# Reshaping a minibinder for a plant C2 domain

The target is a C2 domain-containing protein from rosids: MAANFQTLEITVISAGNLQLNRKPISKNTSVTVRTDTNSQFRTTNMDTEGGAYPQWNEKLVLDLPTHSKSITVEVQCQTSYGVRTFATATIPASDFVGGYVPEGYLHFLSYRLRDYKGEKNGIINISVRMKVPEMYSSCESSTTVSPSMMGFPAAGNNSFGGNIAIGVPVWYGAYQKNY

The starting design is a 94-residue minibinder: MISTVEARNEDGEEKRVEVERDEDGRAVAARLYETDGDPDDDEEPEIEIRYNKDLPGYSDERFAQFLKARLIARGFPQLEGAESLDELLAALAA

The predicted pose of the binder on its target:
């Protein structure tokens, strides 16, 4: 008998080229990952330093129902009245589950983000794994970032995320250097 | 080394698929782009899949299955029978 859901570990690593009102965003941002059945969602902490190129490096754990067809990644900015979604990606569940995806494999993926009009607005970098049954995920999670590897935020964006930023085109990186 | 195939999906959308291989010929990344009209329109892909060579049992055949699944979901059902990366690219080019 198949399980009613599979556990999805998704690390929201970073985003790039985010815009608000046709300018690079400078606001604090977070990411919500949501199932299409509205059965679960999880939200990252705010990035407060990255602007248009935030880095969260935060693992989220969701139960993805077997009948789910997609998940949604929502990038949000902080306002006086809460958070406002300004860029999204809808990802088919078949990207993560199915006969082509071996159990326990860690996928490094980048997806196009779009605004509510469907216009391109940045890219999101994630890693995804179907959770392997383990006795203590917290024992495994102690390998995320150490205090020394996190670096201190004032020292820059020394994130430890497997270089997912290199998934963006070289042209994109060149423009980033100029500001 | 980048292999590139342009193809039209079942919804009539034009796509460009890139597969990047290292010096040993192993796949390291694949990218899907929208190519509707302007090749300069967007230098960022719709999807990028990166090879994780650190996982045990990873192979080009498994990478091909990952890419196949994502392409089928995006309107390329004819790829169902492809079993290797080269078969996948050939089926896209057909």
């Amino acid at each position: 008998m198949a399980a009613n859901f599979q556990t999805l570990e998704i690390t929201v690593i970073s985003a790039g080229n985010l815009q608000l009102n046709r300018k690079p965003i400078s606001k604090n941002t977070s990411v919500t990952v949501r199932t299409d059945t509205n059965s679960q969602f999880r939200t990252t902490n705010m990035d407060t330093e990255g602007g248009a190129y935030p880095q969260w490096n935060e693992k989220l754990v969701l139960d993805l129902p077997t009948h789910s067809k997609s998940i949604t990644v929502e990038v949000q900015c902080q306002t006086s009245y809460g958070v406002r979604t300004f860029a999204t990606a809808t990802i088919p569940a078949s990207d993560f589950v199915g006969g082509y995806v071996p159990e326990g494999y860690l996928h490094f993926l980048s997806y196009r983000l779009r605004d509510y009009k469907g216009e391109k607005n940045g890219i999101i970098n994630i890693s995804v794994r179907m959770k392997v049954p383990e006795m203590y995920s917290s024992c495994e999670s102690s390998t995320t970032v150490s205090p020394s590897m996190m670096g201190f935020p004032a020292a820059g964006n020394n994130s430890f995320g497997g270089n997912i930023a290199i998934g963006v085109p070289v042209w994109y990186g060149a423009y980033q250097k100029n500001y | 080394m980048i292999s590139t195939v342009e193809a039209r999906n079942e919804d009539g959308e034009e796509k460009r698929v890139e597969v990047e291989r290292d010096e040993d010929g192993r796949a390291v990344a694949a990218r899907l782009y929208e190519t509707d009209g302007d090749p300069d329109d967007d230098e960022e892909p719709e999807i990028e899949i990166r090879y994780n060579k650190d996982l045990p049992g990873y192979s080009d055949e498994r990478f091909a299955q990952f890419l196949k699944a994502r392409l089928i979901a995006r309107g390329f059902p004819q790829l169902e029978g492809a079993e290797s990366l080269d078969e996948l690219l050939a089926a896209l080019a057909a």

The site centres on an exposed target strand, Phe108 to Arg112, which pairs backbone to backbone with the binder's fourth strand. At one end, acidic binder residues meet the target's Arg112, Arg114 and Lys120. Elsewhere, a binder loop and the second helix cover the target's Asp95, Tyr100 and Tyr105.

All structures and outcomes here come from a predictive model, and real binding may differ. Each round makes one or more replacements in the template, the best design so far.

## The paired strand and its flanking loops

Round 1 tries N52D at a binder loop asparagine that rests on the target's Phe108. The replacement is predicted to be harmless, and the template stays. Asp52 has no steady partner, while the binder's Tyr51 takes over from Tyr58 against target Tyr105. The asparagine's contact seems dispensable.

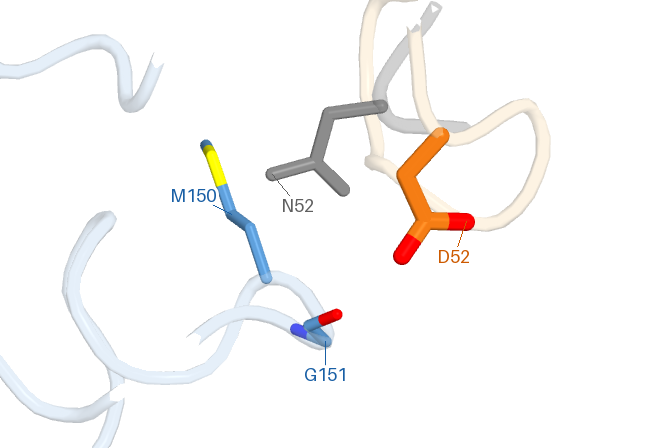
N52D overlaid on the new pose, with the old side chain gray, the new one orange, and target Met150 and Gly151 blue. Only one of the repeated predictions is pictured each time, with dashes for its possible hydrogen bonds; the description keeps to bonds found in a majority of the models.

In round 2, R50Y replaces a binder arginine whose backbone hydrogen-bonds to the target's Phe108. This design ranks far lower. Tyr50 keeps that bond, touches target Phe108, Pro169 and Trp171, and hydrogen-bonds to Trp171. The binder also shifts, so the added contacts may come at the expense of its overall fit.

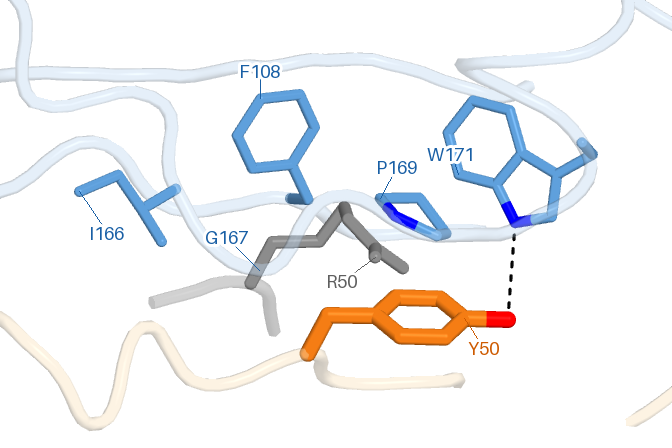
R50Y with target Phe108, Pro169 and Trp171.

Round 3 makes P45D, where the binder's proline only grazes target Arg112 and Ile123. It is predicted to be very harmful, and the binder can no longer be placed reliably. Proline restricts backbone motion, so it may hold the loop in shape just ahead of the paired strand.

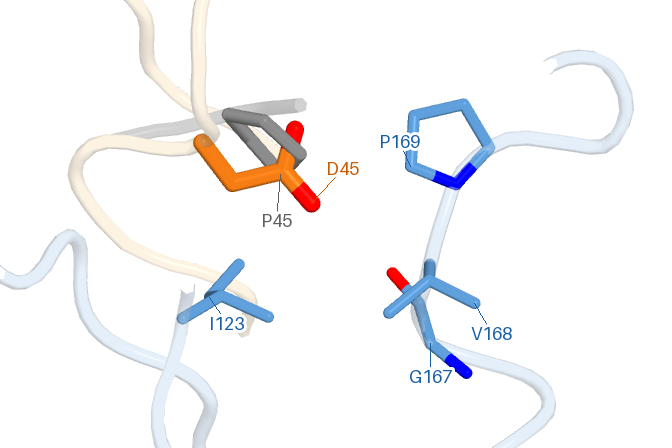
P45D laid onto the template's pose, near target Ile123, Val168 and Pro169.

The binder's Leu55 lies against target Tyr105 and Leu106, and round 4 tests L55I. The result ranks about level with the template, which is retained. Ile55 reaches only Tyr105 in a shifted pose, suggesting that nonpolar contact with Leu106 adds little by itself.

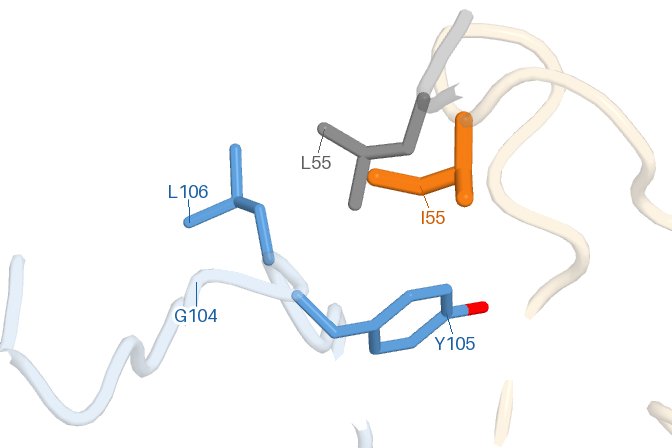
L55I beside target Gly104, Tyr105 and Leu106.

Round 5 reverses a charge with E46R. The binder's Glu46 pairs with the backbone of target Arg112 and forms salt bridges to Arg112 and Arg114. The replacement is predicted to weaken binding greatly. Arg46 merely brushes target Leu109 and Ser110, and the displaced binder loses the bonds from its Glu44 to Arg112 and its Glu48 to Ser110. Repulsion between positive charges probably disrupts the strand pairing.

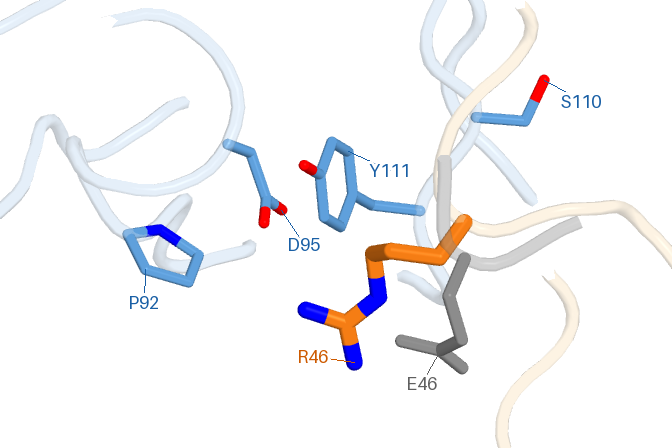
E46R overlaid on the new pose, with target Pro92, Asp95, Ser110 and Tyr111.

## Charged side chains across the interface

Round 6 brings R74Q to the binder's second helix, where the arginine leans on target Pro92 and forms a salt bridge with Asp95. The variant scores far below the template. The pose changes and Gln74 finds no lasting contact, probably because it lacks both the reach and the charge to hold Asp95.

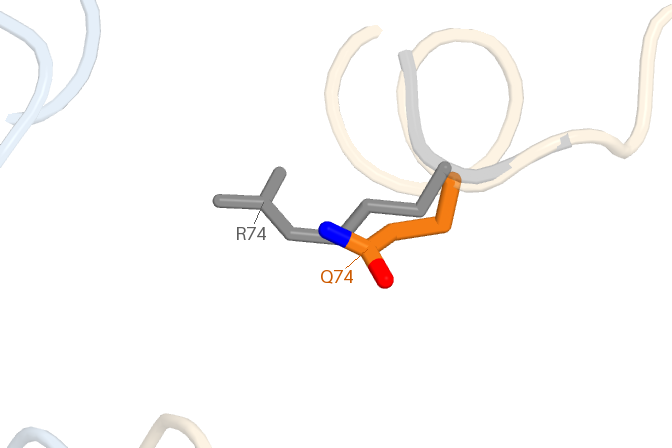
R74Q overlaid on the new pose, with no target residue close enough to draw.

With R50S, round 7 shortens the binder arginine that pairs with the backbone of target Phe108. Binding is predicted to diminish sharply. Ser50 keeps the backbone bond, and although binder Tyr58 leaves target Tyr105, that also happens harmlessly in round 1. The contacts do not explain this drop.

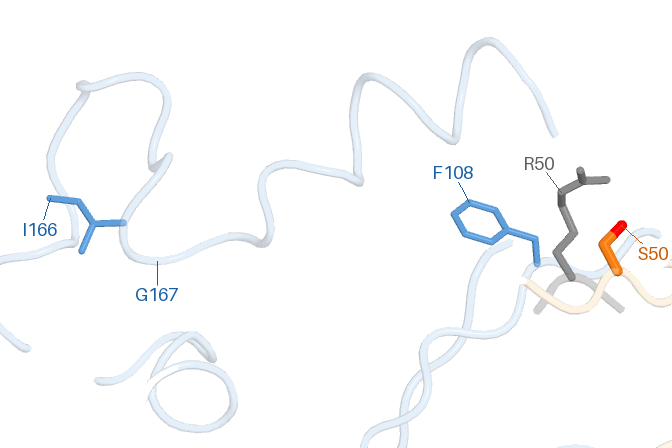
R50S with target Phe108, Ile166 and Gly167.

Round 8 tests E80W at a binder loop glutamate that hydrogen-bonds to target Tyr100. The design ranks lower. Trp80 settles on nothing, and the binder moves, gaining a salt bridge from its Glu43 to target Lys120. The bulky ring appears to be a poor substitute for the polar contact.

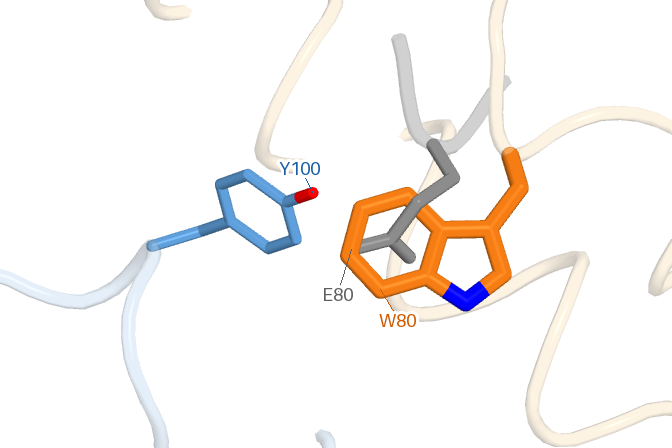
E80W near target Tyr100.

## The loop facing Tyr105 and Leu106

Round 9 introduces L55Q, putting an amide where the binder's leucine meets target Tyr105 and Leu106. This is predicted to strengthen binding, and the design becomes the template. Gln55 still touches both residues and adds a hydrogen bond to the Leu106 backbone, a likely source of the gain that neither leucine nor isoleucine can supply. As the pose adjusts, binder Glu43 pairs with target Lys120, and binder Tyr58 leaves Tyr105.

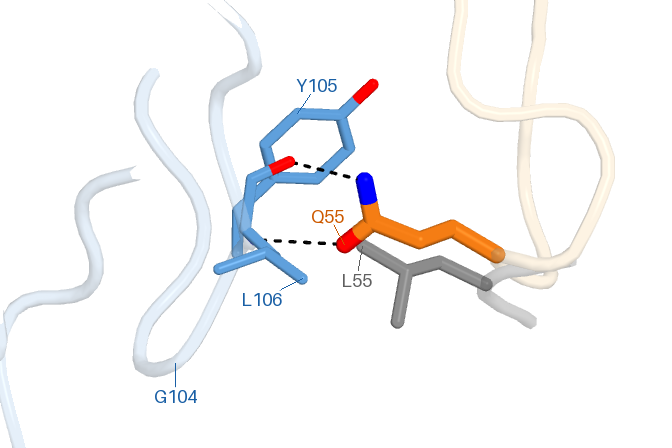
L55Q beside target Gly104, Tyr105 and Leu106.

In round 10, P45R/Q55L undoes that replacement and changes the proline skimming target Arg112 and Ile123. The pair scores far below the template. Arg45 makes similarly faint contact, while Leu55 meets target Tyr105 and Trp171 without the Leu106 bond. Binder Glu44 trades its backbone bond to Arg112 for a salt bridge to target Lys120. Losing the glutamine probably costs something, and a looser loop may add to it.

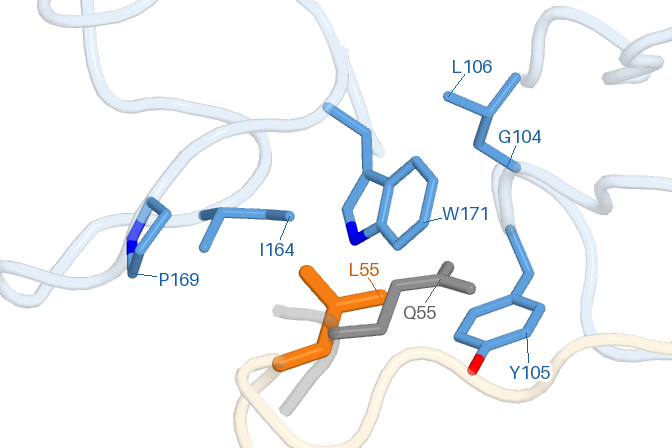
Q55L with target Tyr105, Leu106, Pro169 and Trp171.

## The second helix and the neighbouring strand

Round 11, R70W/R74I, replaces two binder arginines. Arg70 hydrogen-bonds to the backbone of target Asp95, while Arg74 pairs with its charge and touches Pro92. The combination is predicted to be very harmful. Trp70 hardly reaches Asp95, and Ile74 has no stable contact. The missing salt bridge echoes round 6, though the tryptophan may contribute too.

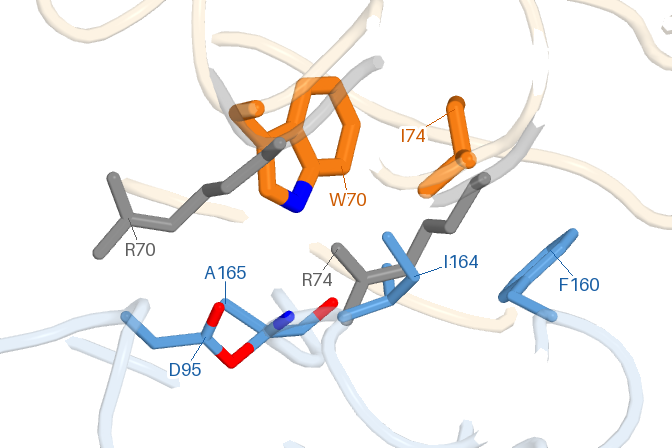
R70W/R74I overlaid on the new pose, with target Asp95, Phe160, Ile164 and Ala165.

Round 12 tries R50F/F66V. In the template, Arg50 both bonds to and lies against target Phe108, and Phe66 sits among target Val101, Tyr105 and His107. The design ranks much lower. Phe50 keeps its hold on Phe108 and adds target Leu109 and Trp171, while Val66 loses Val101. As in round 2, a ring at position 50 may draw the binder out of place, but the two effects are not separated here.

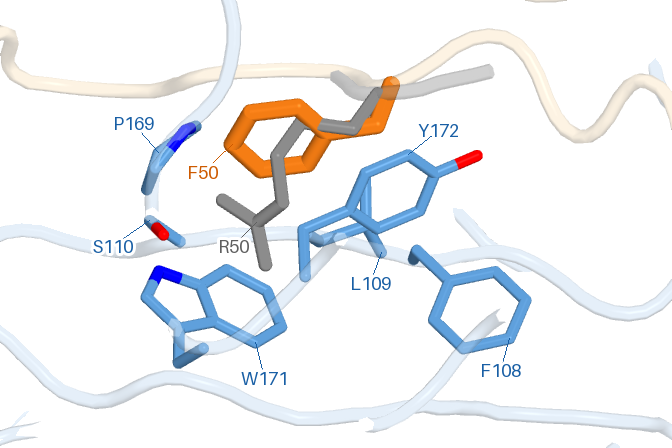
R50F overlaid on the new pose, with target Phe108, Leu109 and Trp171.

Round 13 uses F66V/R70L, changing the same phenylalanine along with the arginine bonded to the backbone of target Asp95. Together they are predicted to boost binding, and both join Gln55 in the template. In a shifted pose, Val66 only brushes target Asp95 and His107, and Leu70 rests on Asp95. Smaller side chains may let the helix seat more comfortably, but the contacts give no clear explanation, and neither replacement can be credited alone.

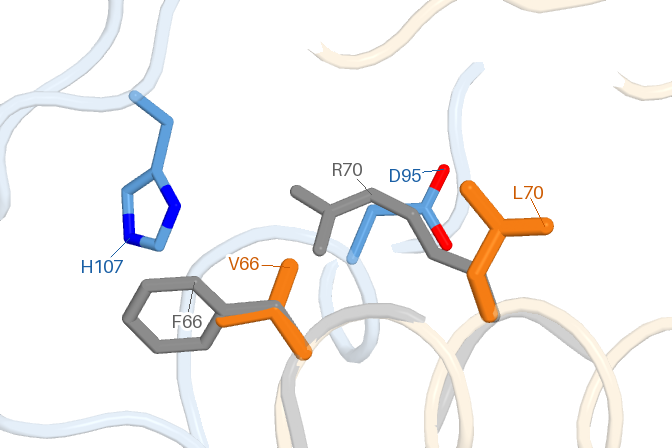
F66V/R70L overlaid on the new pose, with target Asp95 and His107.

## Loops at the rim

Round 14 repeats N52D on this template, where the binder's Asn52 just grazes target Pro169. It is again predicted to be harmless and is not kept. Asp52 makes only faint contact with target Phe108, as might be expected of a peripheral position.

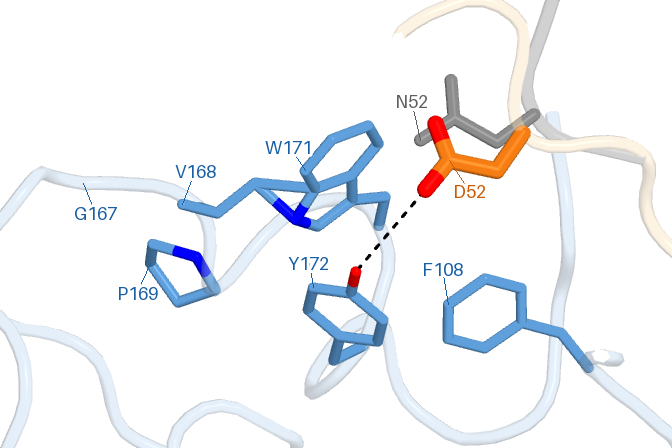
N52D near target Phe108, Pro169 and Trp171.

Round 15 makes E44W. The binder's Glu44 hydrogen-bonds to target Asn17, touches Ile123, and holds Arg112 through a backbone bond and a salt bridge. The variant scores about the same, so the template stands. Trp44 keeps the backbone bond and spreads over target Gly16, Asn17, Tyr53 and Ile123, perhaps making up for the lost salt bridge.

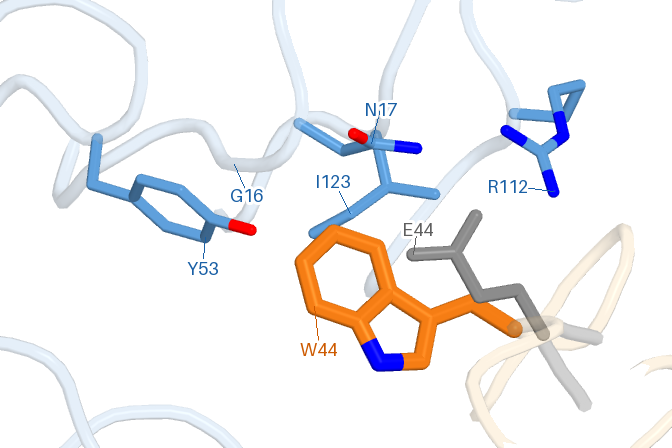
E44W overlaid on the new pose, with target Gly16, Asn17, Tyr53, Arg112 and Ile123.

In round 16, Q55W replaces the binder glutamine that touches target Tyr105 and bonds to Leu106. Predicted binding is essentially unchanged, and glutamine stays. Trp55 lies against target Phe108 instead, where aromatic contact may offset what is given up.

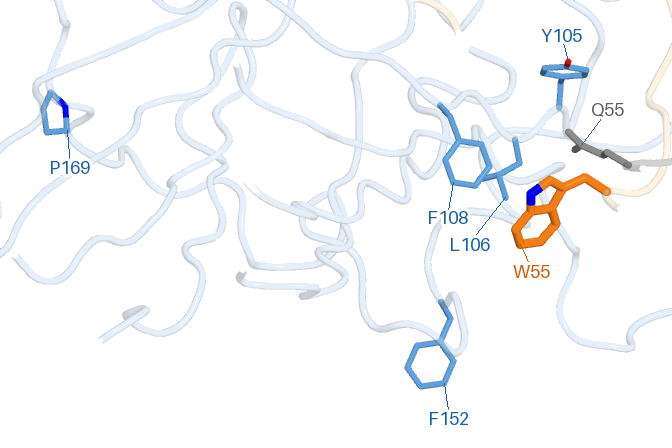
Q55W with target Tyr105, Leu106 and Phe108.

Round 17 tests Y58H at a binder tyrosine that has no steady target partner in the template. The replacement is predicted to be helpful and is carried forward. His58 hydrogen-bonds to target Tyr105, and the binder shifts so that its Arg62 lies on target Tyr100 and bonds to that residue's backbone. The smaller polar ring plausibly allows both new attachments.

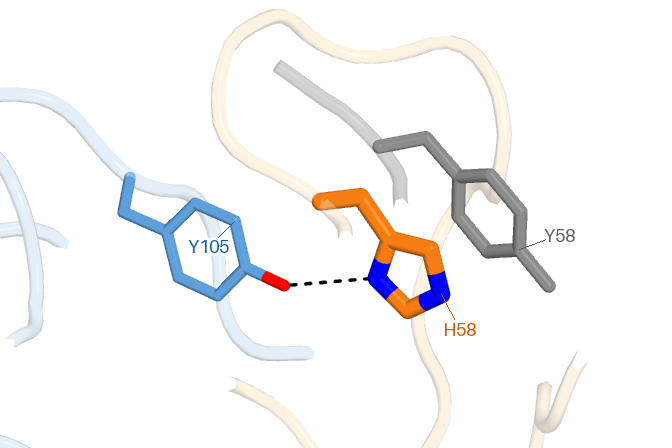
Y58H beside target Tyr105.

## The whole interface

The best design carries L55Q/Y58H/F66V/R70L and ranks far higher than the start: MISTVEARNEDGEEKRVEVERDEDGRAVAARLYETDGDPDDDEEPEIEIRYNKDQPGHSDERFAQVLKALLIARGFPQLEGAESLDELLAALAA

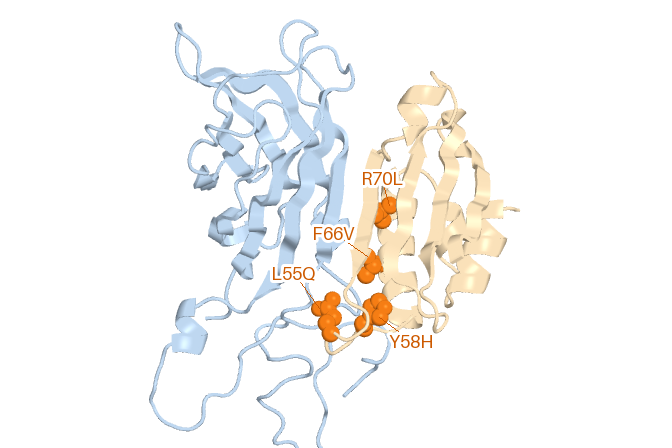
The final complex, with the target pale blue, the binder pale orange, and side chains that differ from the start as orange spheres.

The predictions favor a binder whose positions 46, 48 and 50 pair with the backbones of target Arg112, Ser110 and Phe108, with nonpolar Ile47 and Ile49 against target Tyr111 and Leu109. They also favor complementary charges: an acid at binder position 46 for target Arg112 and Arg114, and arginine at 74 for target Asp95. Binder Pro45 and Arg50 appear worth keeping despite their sparse side-chain contacts.

Near target Tyr105 and Leu106, the predictions reward hydrogen-bonding side chains, glutamine at binder position 55 and histidine at 58. On the helix, they prefer valine at 66 and leucine at 70 as a pair. Positions 44, 52 and 55 tolerate some variety. The changes to avoid, on this computed evidence, are a positive charge at 46, a neutral residue at 74, an aromatic ring or serine at 50, tryptophan at 80, and loss of the proline at 45.